# Tuning a minibinder against the regulator SinR

An arginine stands out on this target's binding site, offering both a positively charged side chain and a backbone open to hydrogen bonding. The target is the HTH-type transcriptional regulator SinR from Brevundimonas, and the binder is a helical protein of 89 residues. Every structure and binding outcome here is computed, not measured.

Target sequence: MSNEPTPADLFTAAVGDRVREWREAVNQSRAELAGSAGISVGYLGKIERGKAAATITTIQAIAVALGASVSELLDVEGEGLGLAAKTASKPSDA

Starting binder: MSLEEEAKKLLEELKEVSEEFEEAVAGKEVSDEVKELIEQGKAIIRSVSLDEEENGEELDDEDLEDIIQVFRAYIKKMKREIRKILASS

Predicted structure:
Amino acid sequence: MSNEPTPADLFTAAVGDRVREWREAVNQSRAELAGSAGISVGYLGKIERGKAAATITTIQAIAVALGASVSELLDVEGEGLGLAAKTASKPSDA
Amino acid sequence: MSLEEEAKKLLEELKEVSEEFEEAVAGKEVSDEVKELIEQGKAIIRSVSLDEEENGEELDDEDLEDIIQVFRAYIKKMKREIRKILASS
């Protein structure tokens, strides 16, 4: 009964989903984004799968590589509900 | 051949083709697209090479499939650009 995700786990997963959403919207592969952000492909893969919490500097590097702001990547407060956030912070350059 | 073995083989081929590409471009005026392709190839090689280092992340099959697809695309693209450059020389 104590295996439910923590708020930190939910946030980590939501940020990972957000990164993947932005990457796909700009038509980049994982290897391409990882290269542009200066991180390993495996680390990016774990971030997108919600299996690694990105550092602050990693989020900044990913945002720059995607042409997004840090605030756009971290706009996940409504993602616990699943519906409202996608209409509010949609990537604009797909 | 396993996905890991295929990815390693393609990484070595991409390194070789990338070096050949830089040599073909050397001293020539080339488009921004060609310059960007060189930089992207180097960045991709570096990002995969970081996973091979002591503290590198373990790659799952989805990561490996993405890498393989990207490497094949970049090798093909670079070889095409090399041929164009050499033909115009």
């Amino acid at each position: 009964m104590s295996n439910e995700p923590t708020p930190a786990d939910l946030f980590t997963a939501a940020v990972g989903d957000r990164v993947r959403e932005w990457r796909e919207a700009v038509n980049q592969s994982r290897a391409e984004l990882a290269g542009s952000a200066g991180i390993s492909v495996g680390y990016l893969g774990k971030i997108e799968r919600g299996k690694a919490a990105a550092t602050i500097t990693t989020i900044q590097a990913i945002a720059v590589a995607l042409g997004a702001s840090v605030s756009e990547l971290l706009d996940v407060e409504g993602e616990g509900l699943g519906l409202a956030a996608k209409t509010a912070s949609k990537p604009s350059d797909a | 051949m396993s996905l890991e073995e295929e990815a390693k083989k393609l990484l070595e081929e991409l390194k070789e083709v990338s070096e050949e590409f830089e040599e073909a471009v050397a001293g020539k005026e080339v488009s921004d697209e060609v310059k960007e392709l060189i930089e992207q190839g180097k960045a991709i090689i570096r990002s995969v090479s970081l996973d091979e280092e002591e503290n590198g992340e373990e790659l799952d099959d989805e990561d490996l499939e993405d890498i393989i697809q990207v490497f094949r695309a970049y090798i093909k693209k670079m070889k095409r650009e090399i041929r164009k450059i050499l033909a115009s020389s």

The binder meets SinR with helix 2, helix 3 and the loop between them. Its acidic side chains face that arginine, target R30, along with target K46 and R49. All mutations are in the binder, and each design is built on, and compared with, the best design so far.

## D51N

Binder D51, in helix 2, hydrogen-bonds to target S40 and the backbone of V41 and G42. Swap in D51N and the binder ends up weaker in the prediction, so D51 stays.

Asparagine keeps the bonds to target S40 and G42 but loses the one to V41, along with the packing against S40. These small changes do not establish the cause.

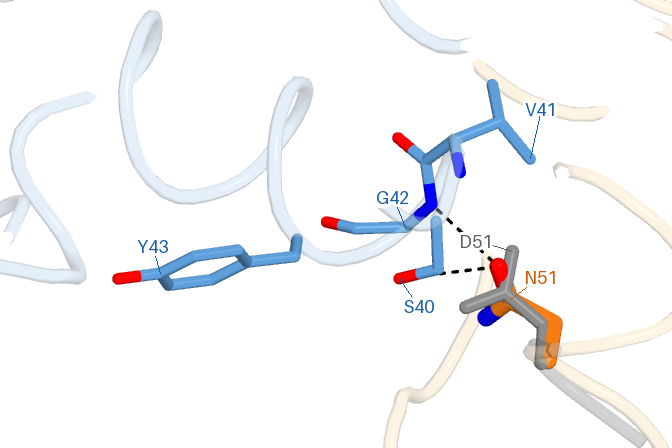
D51N beside target S40, V41, G42 and Y43, with the old side chain gray, the new one orange and target residues blue. Each close-up shows one of several predicted models, with close polar atoms joined by dashes; some don't hold up in repeat predictions, and the text doesn't count them.

## A26E + A43G + K77R

Binder A43 in helix 2 rests against target G35, while A26 in a loop and K77 in helix 3 have no lasting contact. Following these mutations, the target is predicted to be bound about as well as before, and they are set aside.

Binder G43 only grazes target G35, E26 and R77 stay unengaged, and S47 gains contact with target S40. The lost methyl group probably contributes little.

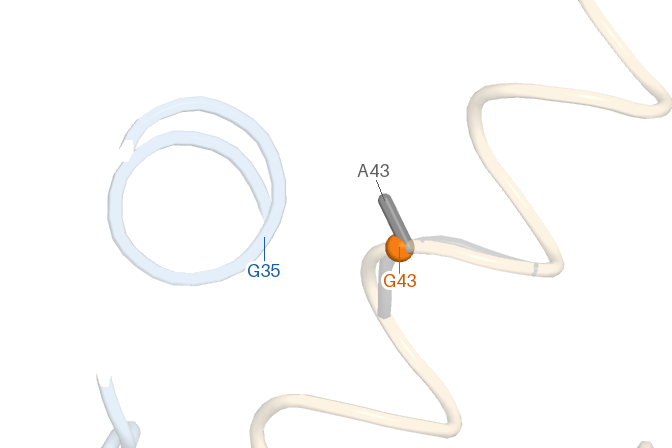
A43G beside target G35.

## A43G + E62D + A73R

Binder A43 touches target G35. In helix 3, E62 forms salt bridges with target R20 and R30, and A73 has no stable partner. Basically, this combination pushes predicted binding upward, and it becomes the best design so far.

Binder R73 reaches target E32 in a salt bridge, while D62 trades its bridges for a backbone hydrogen bond with target R30. Binder G43 hardly meets target G35, and I44 leaves target A31. The new charge pair is a plausible cause, but the mutations arrive together.

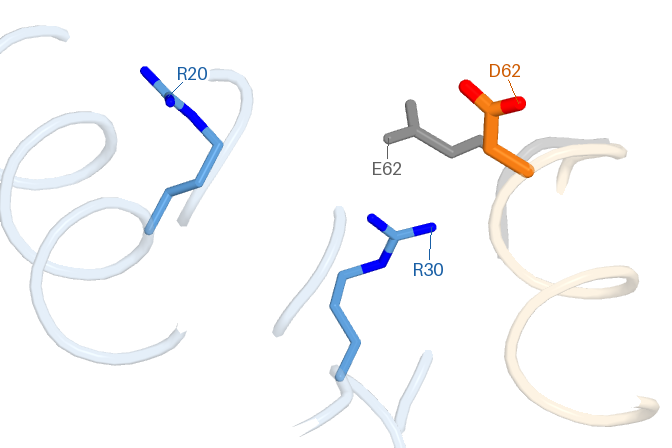
E62D with target R20 and R30.

## D62F + D66V + I67V

In helix 3, binder D62 bonds to target R30, D66 to the backbone of target R30 and A31, and I67 leans on target V41. Swap in these mutations and the binder ends up far weaker by prediction, so none is kept.

The binder can no longer be placed reliably, leaving its contacts unknown. Replacing acids with hydrophobic groups beside an arginine and exposed backbone is a likely problem.

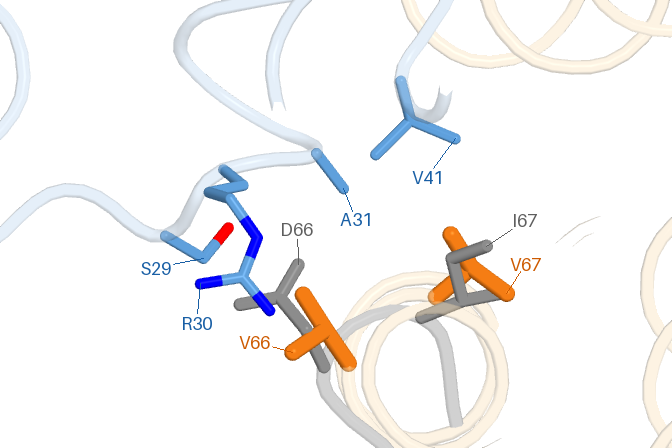
D66V + I67V with target S29, R30, A31 and V41.

## V70T

Binder V70, in helix 3, sits against target A31. Following V70T, the target is expected to be bound better than by the best design so far, and the mutation is carried forward.

Threonine keeps that contact and adds a hydrogen bond to target S29. Binder D66 also settles against S29, and I44 regains target A31. Threonine has nearly the shape of valine, so it probably adds a polar partner without sacrificing fit.

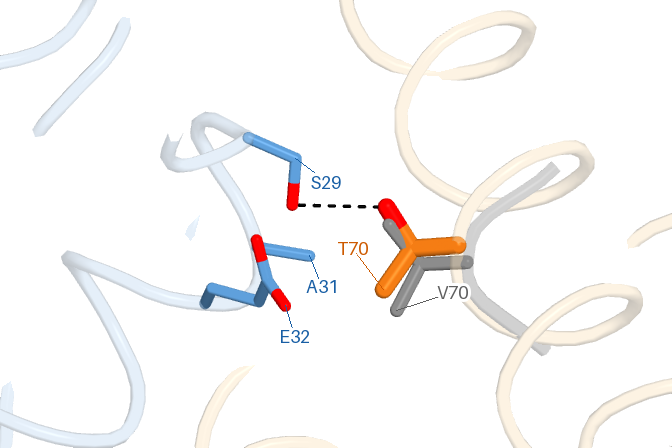
V70T with target S29, A31 and E32.

## S47A + L50A + D51G

In helix 2, binder S47 touches target A34 and S40 and shares a backbone hydrogen bond with V41. Binder L50 lies against target S40, and D51 bonds to target S40, V41 and G42. Trimming all three leaves predicted binding basically where it was, and the design is not adopted.

Binder A47 retains target A34 and the backbone bond, which needs no hydroxyl. A50 and G51 only skim target S40, and binder E57 loses target K46. The trimmed atoms appear dispensable.

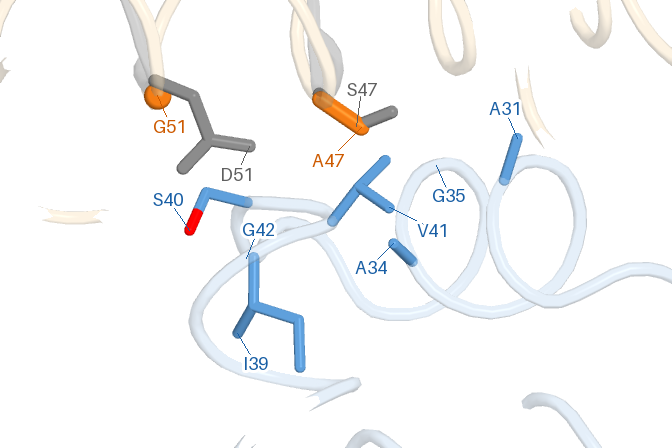
S47A + D51G near target A34, S40, V41 and G42.

## D51S

Binder D51 directs its carboxylate toward target S40, V41 and G42. Swap in D51S and the modelled binder ends up binding much like the best design so far, which stands.

Serine keeps the bonds to the target backbone but not to S40, and binder E57 parts from target K46. A negative charge seems unnecessary at position 51.

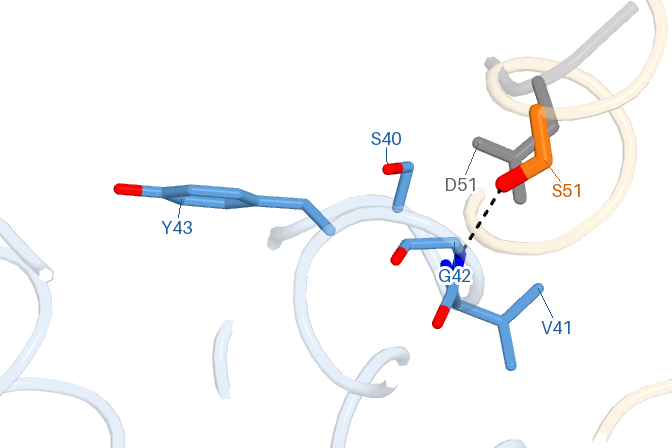
D51S with target S40, V41, G42 and Y43.

## I44M + E57N + D66Q

Binder I44 in helix 2 contacts target A31 and E32. The loop's E57 lies over target G42 and Y43 and pairs with K46, while binder D66 holds the backbone of target R30 and A31. Following these mutations, the target is predicted to be bound far worse, and they are dropped.

M44 keeps its neighbours, but N57 loses target K46 and Q66 loses the bond to target A31. Binder S47 switches from target V41 to the backbone of A34, G35 and I39, and binder D62 releases target R30. Losing the acids may shift the whole interface, though no single mutation can be blamed.

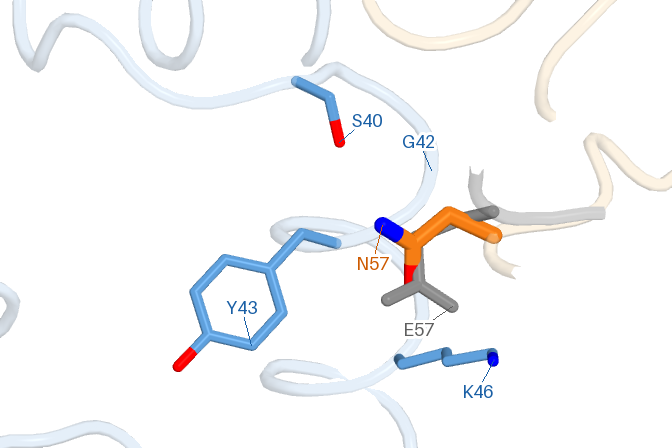
E57N with target S40, G42, Y43 and K46.

## G43D + D51K + I67V

Binder G43 scarcely reaches target G35, D51 bonds to target S40, V41 and G42, and I67 contacts target V41. Basically, these mutations move computed binding neither up nor down, and they are not retained.

D43 now rests on target G35, and V67 still meets target V41. K51 has no lasting partner, and binder L50 leaves target S40. The bonds from position 51 look optional, unless another mutation compensates.

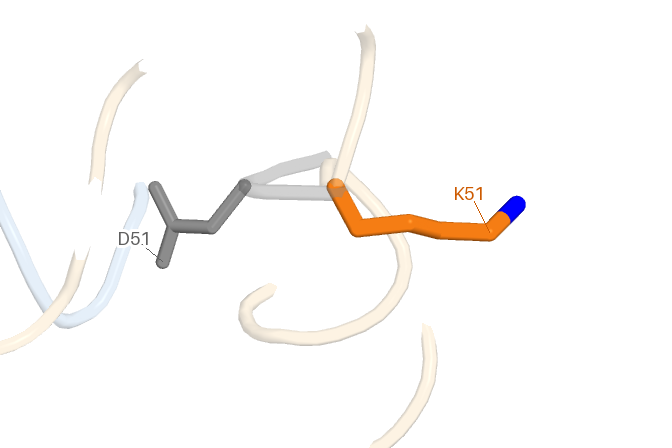
D51K, with the old binder laid onto the new pose and no target residue close enough to draw.

## T70S

Binder T70 bonds to target S29 and touches A31. Swap in T70S and the result is a weaker predicted binder, so threonine stays.

Serine preserves the hydrogen bond but loses the contact with target A31. Together with the valine result, this suggests that the position uses both threonine's hydroxyl and its methyl group.

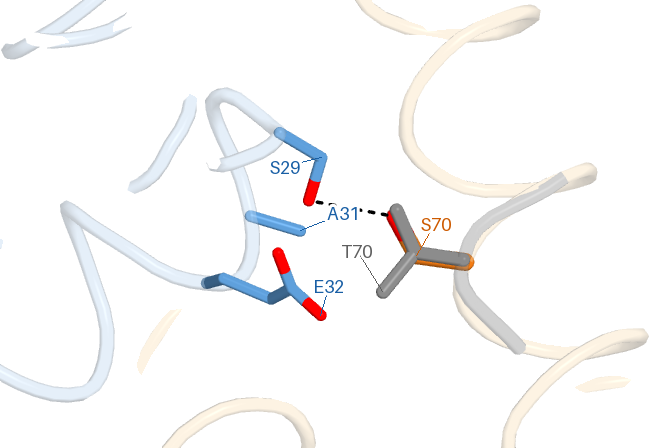
T70S with target S29, A31 and E32.

## E57D + R73K + Y74N

Binder E57 contacts target G42, Y43 and K46. In helix 3, R73 forms a salt bridge with target E32, which binder Y74 both touches and hydrogen-bonds. Following these mutations, the target is expected to be bound worse, and the best design so far is unchanged.

D57 and K73 keep their salt bridges, but D57 leaves target G42 and Y43, and N74 hardly reaches target E32. Binder T70 gains contact with E32, while I44 loses target A31. Shorter side chains may preserve charge pairing while giving up useful packing.

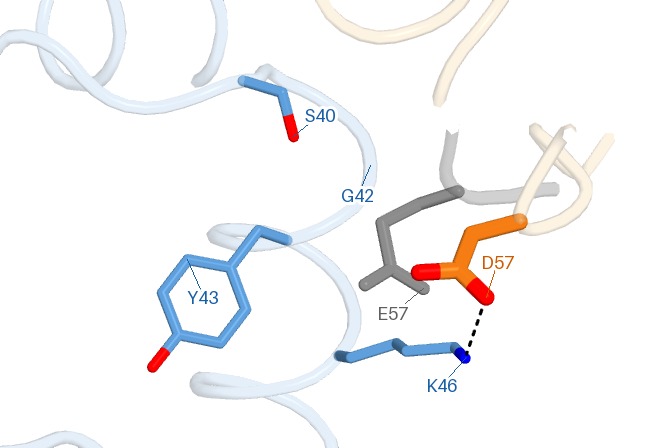
E57D with target S40, G42, Y43 and K46.

## E57D

Binder E57, which covers target G42 and Y43 and pairs with K46, is now shortened alone. Basically, E57D pushes predicted binding nowhere, and glutamate remains.

Aspartate keeps all these contacts, so either acid seems to fit. This points toward R73K, Y74N or the combination as the source of the previous loss.

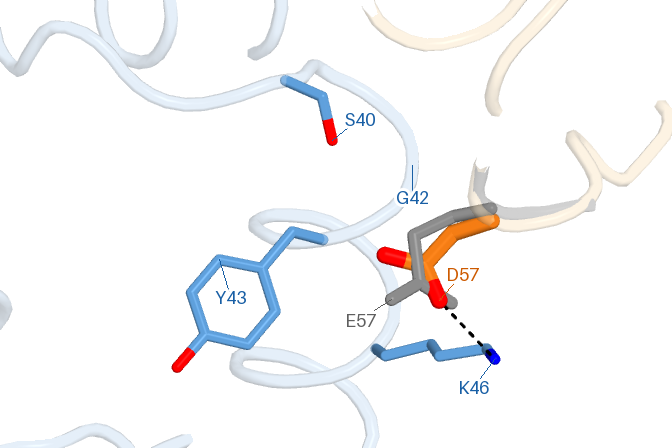
E57D alone, beside target S40, G42, Y43 and K46.

## S47M + L50R + D66G

Binder S47 lies close to target A34, S40 and V41, L50 touches target S40, and D66 bonds to the backbone of target R30 and A31. Swap in these mutations and predicted binding ends up far weaker, so they are discarded.

No dependable arrangement of the complex emerges. Methionine might crowd a close backbone approach, arginine adds positive charge near a basic surface, and glycine removes a bonding carboxylate. Any of these could contribute.

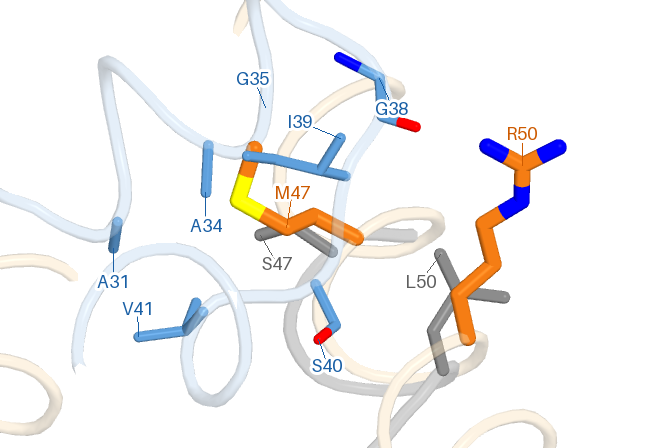
S47M + L50R, laid onto the earlier design's pose, near target A34, G35, I39, S40 and V41.

## D63Q

Binder D63, in helix 3, forms salt bridges with target R30 and R49. Following D63Q, the target is predicted to be bound far worse, and aspartate is kept.

Glutamine makes neither bridge and merely brushes target V41, G42, G45 and R49. Other contacts go too: binder D60 with target R49, D62 with target R30, and the packing of E57 against target K46. Since a lone mutation does all this, D63 probably organizes the charged part of the interface.

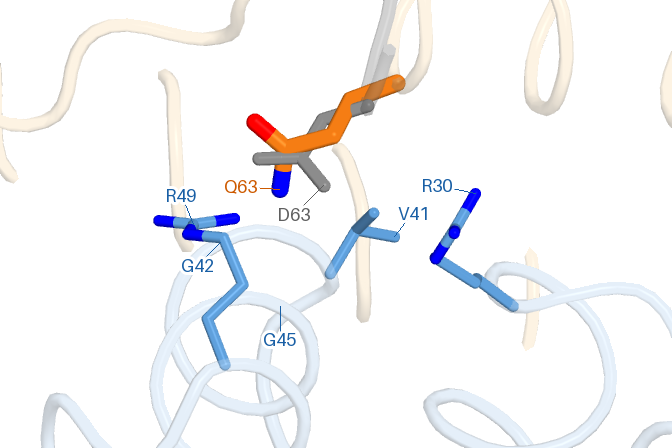
D63Q with target R30, V41, G42, G45 and R49.

## D51G

This mutation removes the binder side chain that bonds to target S40, V41 and G42. Basically, D51G leaves modelled binding level, and it is not taken up.

Glycine only grazes target S40, and binder E57 loses target K46. If the entire side chain can go, lost hydrogen bonds do not explain the D51N result, which comes from an earlier version of the binder.

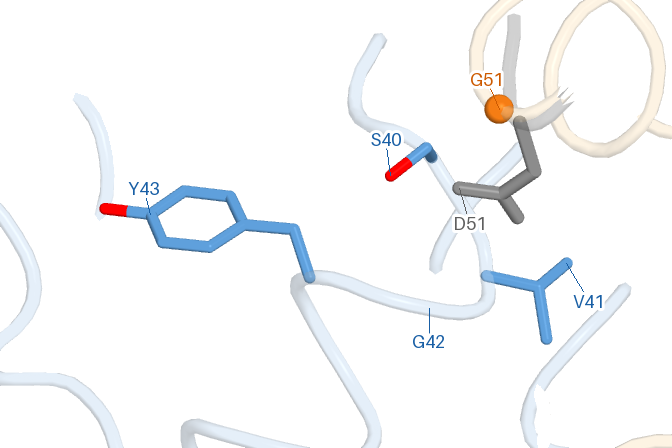
D51G with target S40, V41, G42 and Y43.

## I44G + D63E + D66T

Binder I44 touches target A31 and E32, D63 bridges target R30 and R49, and D66 bonds to the backbone of target R30 and A31. Swap in this set and the binder ends up far weaker in the prediction, so it is rejected.

G44 loses its packing. E63 keeps target R49 and touches V41 but misses R30, and T66 bonds only to target A31. Binder S47 and D62 also lose their backbone bonds. The loosened hold on target R30 is a likely cause, although the lost isoleucine may matter too.

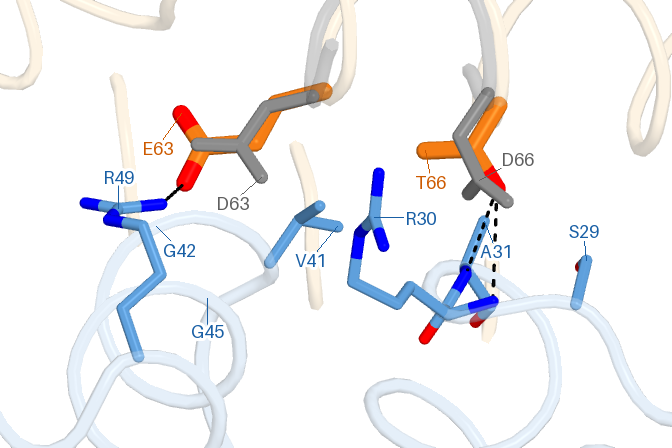
D63E + D66T with target S29, R30, A31, V41 and R49.

## D62E

Binder D62 has a backbone hydrogen bond with target R30, and this mutation restores the starting residue. Following D62E, the target is expected to be bound about equally well, so D62 stays.

Glutamate recovers the salt bridges to target R20 and R30 without evident benefit. E62D is therefore unlikely to explain the earlier gain.

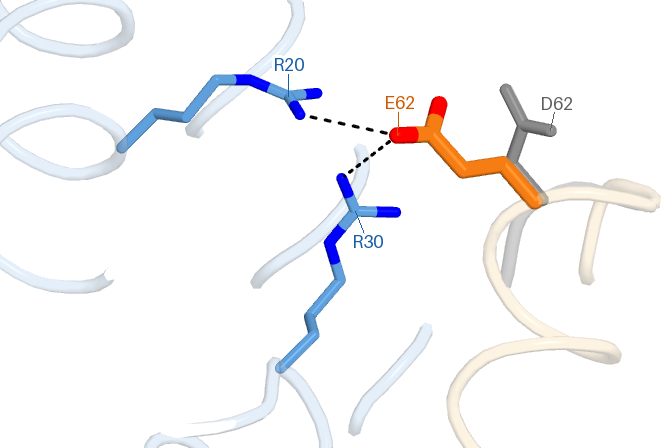
D62E with target R20 and R30.

## G43Q

Binder G43 makes only faint contact with target G35. Basically, G43Q leaves predicted binding unmoved, and glycine remains.

Glutamine does rest against target G35. As with alanine and aspartate here, that contact seems to add little.

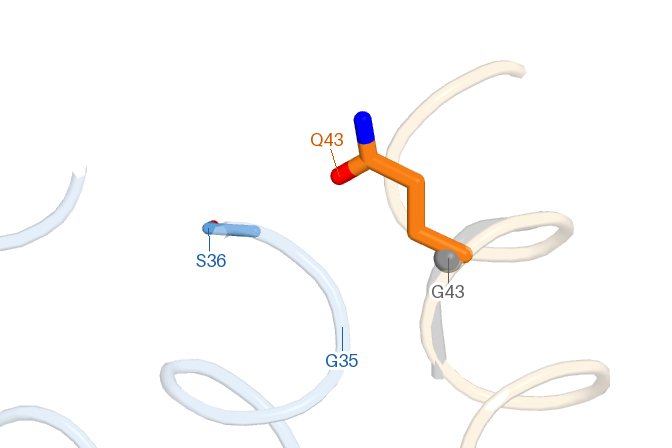
G43Q with target G35 and S36.

## The resulting design

The best design overall carries A43G + E62D + V70T + A73R. It is predicted to bind far better than the starting binder, and its interface is modelled with confidence.

Final binder: MSLEEEAKKLLEELKEVSEEFEEAVAGKEVSDEVKELIEQGKGIIRSVSLDEEENGEELDDDDLEDIIQTFRRYIKKMKREIRKILASS

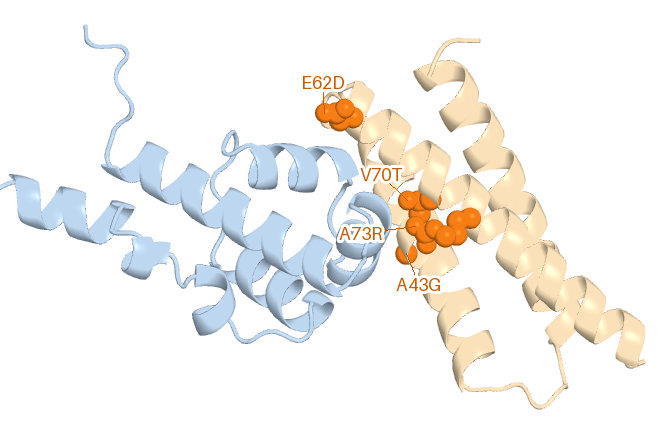
The final complex, with the target pale blue, the binder pale orange and side chains that differ from the start as orange spheres.

## What SinR wants from a binder

The predictions favor an interface carried by helix 3. The clearest requirement is aspartate at binder position 63, pairing with target R30 and R49. Aspartate at 66, bonded to the backbone of target R30 and A31, also looks important, although it is only ever replaced alongside other residues. At 70, threonine outperforms valine and serine, apparently by engaging both target S29 and A31. Binder R73 and Y74 are the favored partners for target E32, though neither is tested alone.

Elsewhere the predictions allow more freedom. Either acid serves at binder positions 57 and 62, position 43 accepts varied side chains, and 51 tolerates serine or glycine. A small residue at 47 and isoleucine at 44 are cautious choices. The changes to avoid are neutralizing D63, replacing D66, shrinking T70, shortening the partners of target E32 together, and placing asparagine at 51.